Biochemist: The target is the bacterial small ribosomal subunit protein bS16: MSVKIRLRRMGKKKQPHYRLAVVDSRVKRDGRFIEFVGRYVPTTDPHTVEFKEDRLFYWLGEGAICSDTVSSLLRQNGLLQKWHELKAGKAKAEDKKTAAAKPAAGESAETAQDS

The starting design is a 74-residue minibinder: SEEETYEKLGPEGQEKLRQIIIRSYRNKIEIHTLLVRETEAKKYYDLPPKEREELKEIFREEIRITKRKLRKLQ

Computed backbone of the complex, before any changes:
Amino acid sequence: MSVKIRLRRMGKKKQPHYRLAVVDSRVKRDGRFIEFVGRYVPTTDPHTVEFKEDRLFYWLGEGAICSDTVSSLLRQNGLLQKWHELKAGKAKAEDKKTAAAKPAAGESAETAQDS
Amino acid sequence: SEEETYEKLGPEGQEKLRQIIIRSYRNKIEIHTLLVRETEAKKYYDLPPKEREELKEIFREEIRITKRKLRKLQ
Repeated sequence: MSVKIRLRRMGKKKQPHYRLAVVDSRVKRDGRFIEFVGRYVPTTDPHTVEFKEDRLFYWLGEGAICSDTVSSLLRQNGLLQKWHELKAGKAKAEDKKTAAAKPAAGESAETAQDS
Repeated sequence: SEEETYEKLGPEGQEKLRQIIIRSYRNKIEIHTLLVRETEAKKYYDLPPKEREELKEIFREEIRITKRKLRKLQ
């Protein structure tokens, strides 16, 4: 399954307005999208950028591939660094859950050690 | 106000603010350059040729303006 996040232009000919759209590249219909995860208006000053961070990070965790422009937007606004930190925090929480839930393999491996 | 805040900064603070603005301008140029490329490549949608050129010109004008502002800071 290939999921992509790319800019989708919203309609107005002289006022470019973009949404960050999650699309499934398996679907052949043009422009079909799964959901919007942000908004970007390049012509305001300062430019308007909004992210639905929870949805964005969910799709990044699902392996979504960002277009070059989306990647640059995320990097420039610190979202890629934040996602890296979120992944590191998840790994630490998972390690704590495993350690707290059981001692190392010793408890379940003690009866298996005679094999 | 922004003018009052800038004048209250010492030389080091003023230089730090200048560098932040420079980075912001460079970031804007980068994004608009990518938008021109994507518009030319028709990756999202087909536009009539006239609309496509108009959209690219909007981004190119922003690049031109931003480069001029950047030169004044450098």

Where do they meet?

Structural biologist: The binder's helix 2 lies against a target helix bearing D68, T69, S72, L73, R75 and Q76, and reaches the target's Y40 and P42. Binder helix 3 meets the target's R9, K13, K14 and P16. Every structure and binding outcome here is computed, not measured.

Biochemist: Say whether the binder changes E30F+E51Q raise predicted binding.

Structural biologist: They don't; they lower it. In the starting binder, E30 on helix 2 hydrogen-bonds to target S72 and Q76 and forms a salt bridge with R75, while E51 on helix 3 rests against target K13. Phenylalanine cannot supply those polar bonds, but the mutant cannot be placed reliably, and either change could be responsible.

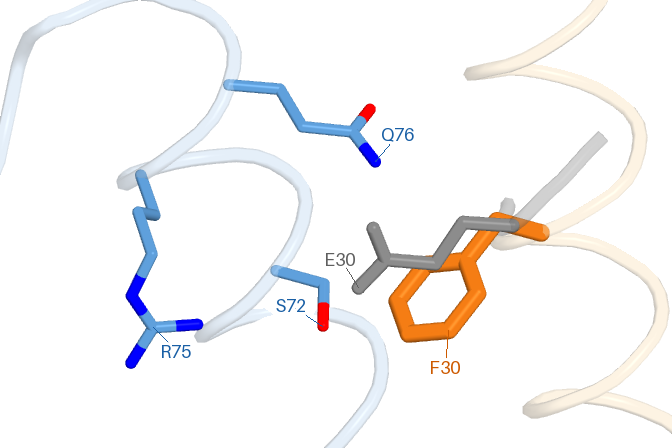
E30F beside target S72, R75 and Q76, with the old side chain gray, the new one orange and the target's residues blue. The close-ups each come from a single predicted structure, whose polar contacts are dashed; the discussion ignores those that don't recur across predictions.

Biochemist: If E30S were made, would modelled binding suffer?

Structural biologist: Yes, it would. Its position on the target is also uncertain, but this change stands alone. Serine is short and neutral, so it probably cannot replace glutamate's reach to target S72 and Q76 or its attraction to R75.

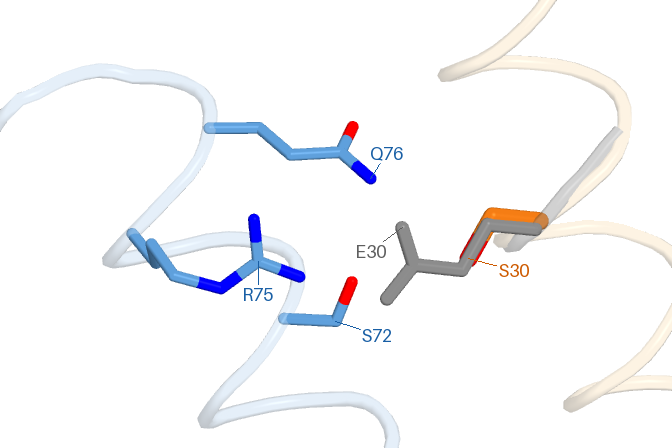
E30S overlaid on the earlier design's pose, with target S72, R75 and Q76.

Biochemist: Does Y45W+L55W reduce the binder's predicted affinity?

Structural biologist: No, it leaves it about as is. Binder loop residue Y45 leans on target R9, whereas W45 finds no lasting contact. On binder helix 3, W55 keeps leucine's contacts with target R9 and P16, adds Y18 and hydrogen-bonds to the K13 backbone. The gain and loss may cancel.

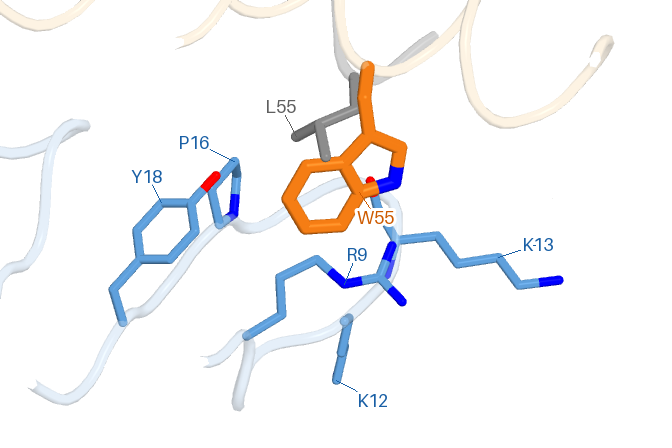
L55W among target R9, K12, K13, P16 and Y18.

Biochemist: Would N27H likely compromise the binder's hold on the target?

Structural biologist: Yes, the hold is predicted to weaken. Either residue at this helix 2 position touches target Q76 and bonds to it through the binder's backbone. Elsewhere, binder L34 loses contact with target D68, but the local contacts don't explain the decline.

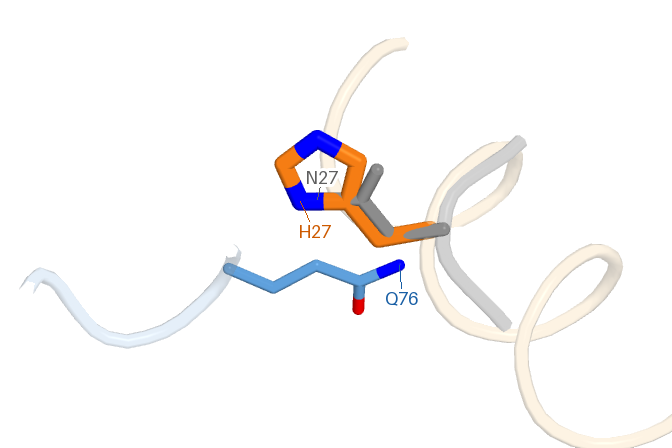
N27H next to target Q76.

Biochemist: Does I31Y reduce computed binding?

Structural biologist: Yes, it reduces it greatly. Binder I31, on helix 2, nestles among target Y40, S72, L73 and Q76. Tyrosine's large ring may not suit a space filled by a compact, branched side chain, though there is no dependable model of this complex.

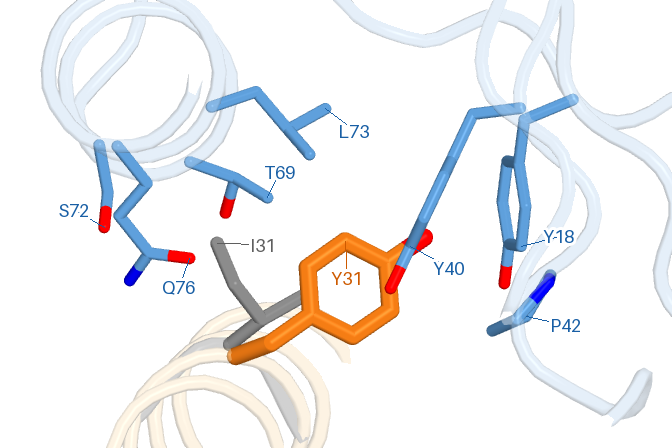
I31Y overlaid on the earlier design's pose, with target residues including Y40, S72, L73 and Q76.

Biochemist: Say whether E2W+N27D raises predicted binding.

Structural biologist: It does, by a large margin, and this mutant replaces the start as the current lead. Binder position 2, on helix 1, has no consistent target contact before or after. D27 keeps asparagine's contacts with target Q76, and binder Y25 gains a hydrogen bond to target D45. That hardly explains so large a gain, and neither change can be credited alone.

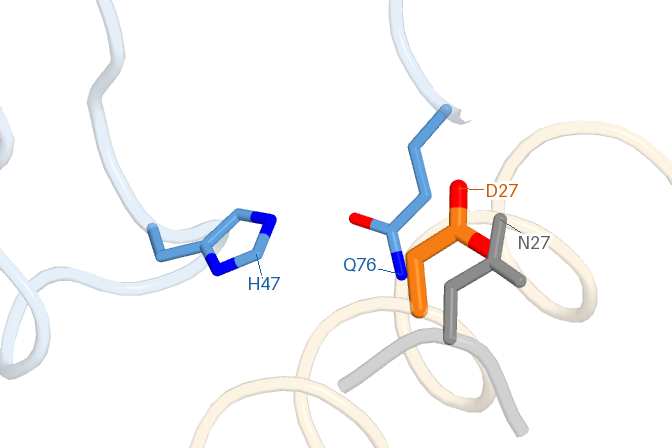
N27D with target H47 and Q76.

Biochemist: If K28Q+E62V were made in the current lead, would modelled binding suffer?

Structural biologist: Yes, severely. Binder K28, on helix 2, hydrogen-bonds to the target's T44 backbone and lies against H47; glutamine keeps only the H47 contact. On binder helix 3, E62 touches target T43, which valine no longer does. Both changes seem to loosen the grip on the same target loop.

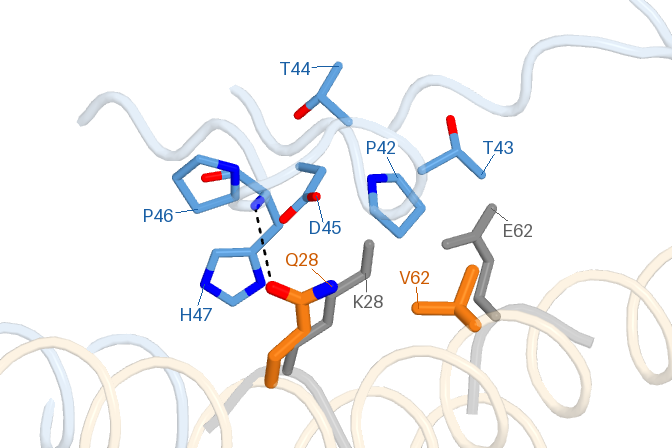
K28Q+E62V along target residues P42 through H47.

Biochemist: Does I31Y+K69Y reduce the binder's predicted affinity?

Structural biologist: Yes, it reduces it sharply. Binder K69, on helix 3, forms a salt bridge with target D45 that a neutral tyrosine cannot make. The mutant's placement is too uncertain to read new contacts, and I31Y, already damaging alone, may account for much of the loss.

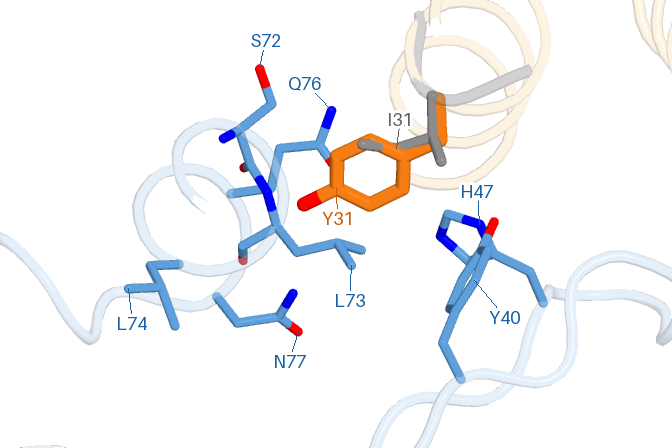
I31Y overlaid on the earlier design's pose, with target residues including Y40, H47, S72, L73 and Q76.

Biochemist: Would I58E likely compromise the hold?

Structural biologist: Unlikely; the hold is predicted to tighten, so I58E joins the current lead. On binder helix 3, isoleucine rests against target K14, while glutamate forms a salt bridge with target R9. An acid plausibly suits this basic patch. Binder I21 and S24 also gain contact with target P46, and S24 bonds to the target's H47 backbone.

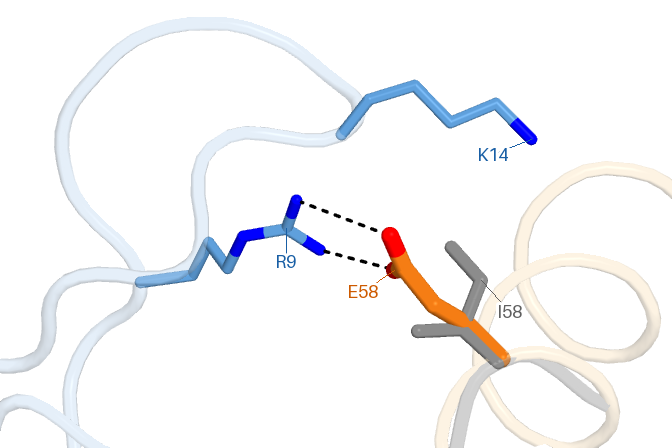
I58E with target R9 and K14, the old binder overlaid on the new pose.

Biochemist: Does I31V+L34I reduce computed binding?

Structural biologist: No, binding holds, and the current lead stays. Binder V31 retains target Y40 and L73 but gives up T69, S72 and Q76. Further along helix 2, I34 covers target D68 and T69 as leucine does. Binder S24 also loses its new contacts. A smaller branched residue at 31 appears tolerable, at least in this pairing.

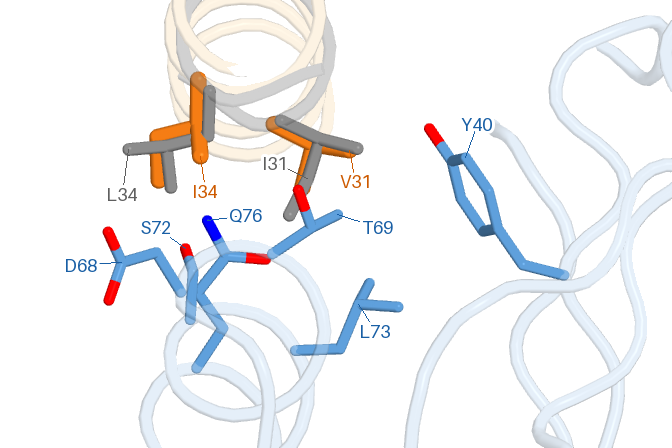
I31V+L34I against target Y40, D68, T69, S72, L73 and Q76.

Biochemist: Say whether K28H+E30L raises predicted binding.

Structural biologist: It doesn't; it lowers it greatly. Binder H28 trades lysine's hydrogen bond to the target's P42 backbone for one to Y40. Binder L30 only grazes target S72 and Q76, without glutamate's hydrogen bonds or its salt bridge to R75. Binder D27 also loses its bond to Q76. New contacts around target P46 apparently cannot make up for these losses.

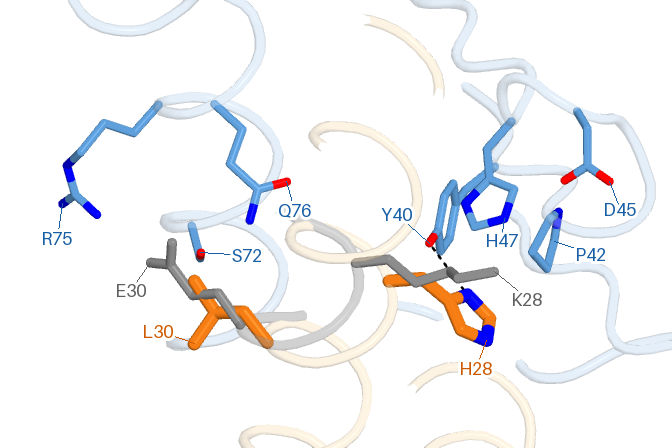
K28H+E30L with target Y40, P42, D45, H47, S72, R75 and Q76.

Biochemist: If I31Y+D46N were made, would modelled binding suffer?

Structural biologist: Yes, badly. Binder Y31 reaches target L7 but leaves S72 and Q76, and binder D27 and E30 both lose hydrogen bonds to Q76. In the binder's loop, D46 bonds through its backbone to target D30, whereas N46 merely brushes target R29. Every mutant carrying Y31 fares much worse, perhaps because the ring disturbs the fit against the target helix.

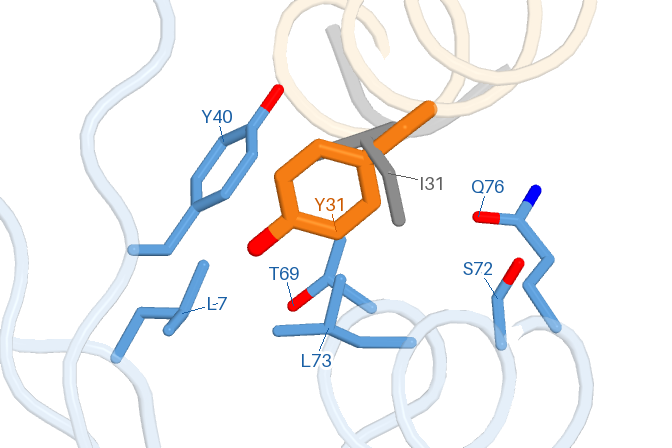
I31Y among target L7, Y40, T69, S72, L73 and Q76.

Biochemist: Does K56I+E62F reduce the binder's predicted affinity?

Structural biologist: No, it raises it, and both helix 3 changes enter the current lead. Binder position 56 has no stable target contact either way. E62 has none in the preceding lead, but F62 settles against target P42, a favorable kind of pairing between aromatic ring and proline. Binder I20, I21 and S24 add contacts with target P46, D45 and H47, respectively. F62 is the likelier contributor, though it isn't tested alone.

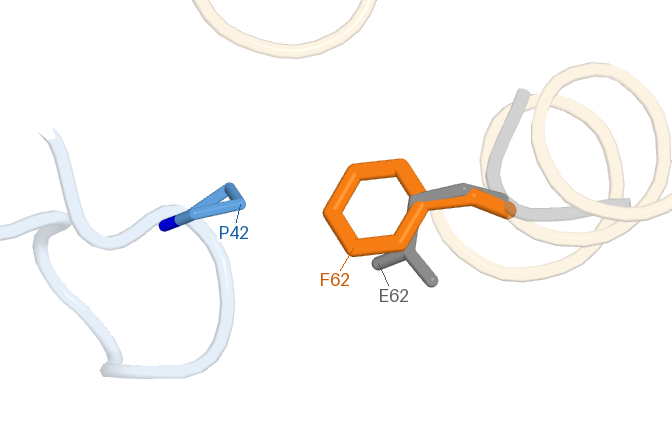
E62F beside target P42.

Biochemist: Would K28W+E30D likely compromise the hold?

Structural biologist: Yes, a much weaker hold is expected. In the current lead, K28 bonds to the backbone of target P42 and T44 and pairs with the charge of D45. Tryptophan touches target D45 and bonds to H47, but loses those lysine interactions. Binder D30 keeps glutamate's charge yet only skims target Q76, suggesting that length matters as well.

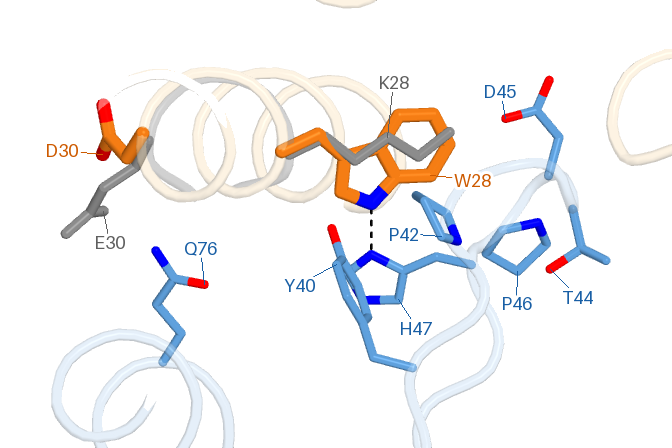
K28W+E30D with target Y40, P42, T44, D45, P46, H47 and Q76.

Biochemist: Does Y25F reduce computed binding?

Structural biologist: No, it stays about level. Removing the hydroxyl from this binder helix 2 residue removes its hydrogen bond to target D45, while the ring stays against that residue. The bond therefore seems dispensable here. The current lead keeps Y25.

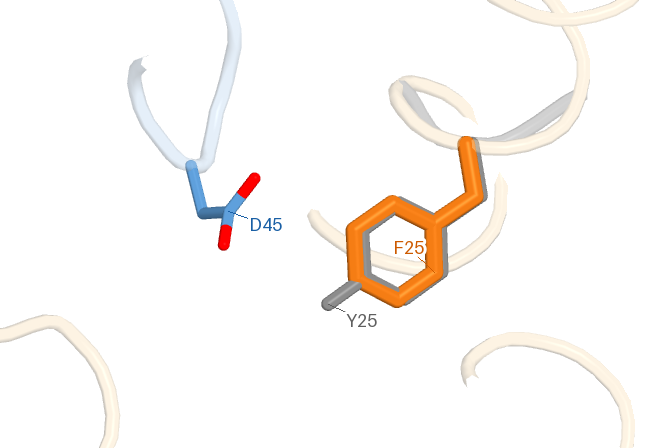
Y25F next to target D45.

Biochemist: Say whether D27S+D46K raises predicted binding.

Structural biologist: It doesn't; binding is flat, and neither change is kept. Binder S27 still hydrogen-bonds to target Q76, although binder E30 loses its bond to that residue and I31 its contact. Binder K46 lies against target D30, giving up a backbone hydrogen bond but removing a close pair of negative charges. These effects may offset each other.

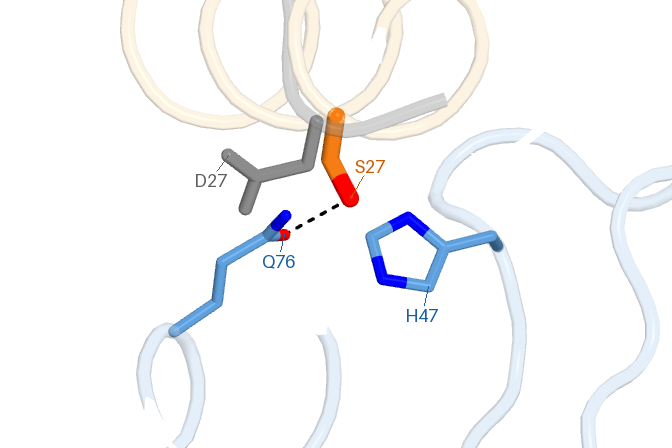
D27S with target H47 and Q76.

Biochemist: If E58R+F62Q were made, would modelled binding suffer?

Structural biologist: Yes, heavily. Binder R58 puts a positive charge beside target R9, where glutamate makes a salt bridge, and binder Q62 loses the ring's contact with target P42. Binder K28 also loses its bond to the target's T44 backbone. Repulsion and lost packing probably both contribute, but their shares can't be separated.

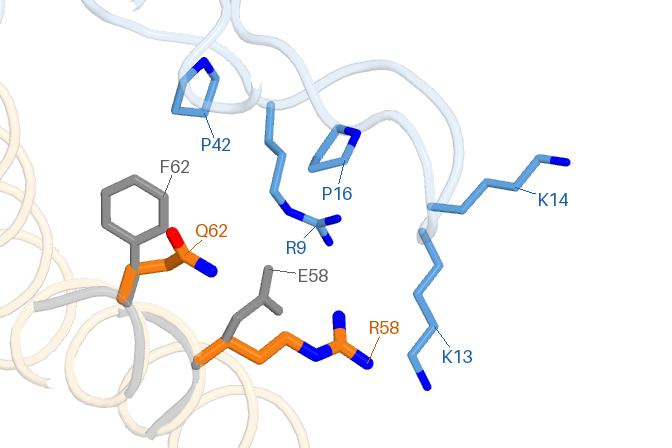
E58R+F62Q with target R9, K13, K14, P16 and P42.

Biochemist: Which design comes out best overall?

Structural biologist: The one carrying E2W+N27D+K56I+I58E+E62F, which is predicted to bind far better than the start. Its interface is modelled with confidence, and here binder W2 does touch target D45. Its sequence is: SWEETYEKLGPEGQEKLRQIIIRSYRDKIEIHTLLVRETEAKKYYDLPPKEREELIEEFREFIRITKRKLRKLQ

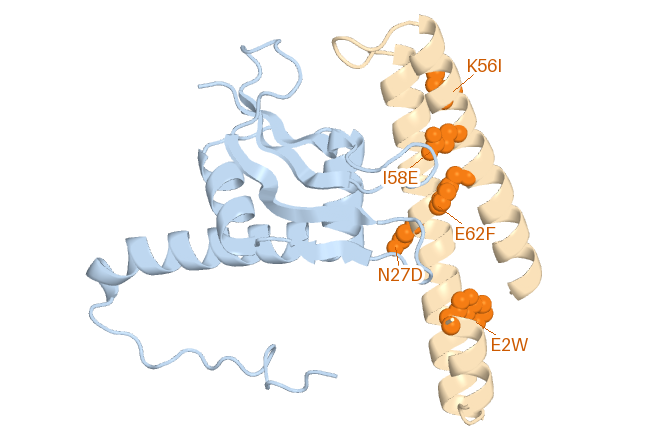
The whole final complex, with the target pale blue, the binder pale orange and the side chains that differ from the start as orange spheres.

Biochemist: What does this target want from a binder?

Structural biologist: The predictions favor an interface centered on binder helix 2. Position 30 does best with glutamate, long and charged enough to engage target S72, R75 and Q76. Binder position 31 suits a compact, branched hydrophobic residue against target Y40 and L73. Lysine at binder position 28 appears to secure the target loop around D45, although it is only ever replaced alongside another change. On binder helix 3, the predictions favor glutamate at 58 facing target R9 and, less certainly, phenylalanine at 62 against target P42.

The binder seems to tolerate phenylalanine at 25 and, in the pairings tried, serine at 27, valine at 31 and isoleucine at 34. The predictions argue against tyrosine at 31, histidine at 27 and short or hydrophobic residues at 30, and probably against giving up K28 or placing a positive charge beside target R9.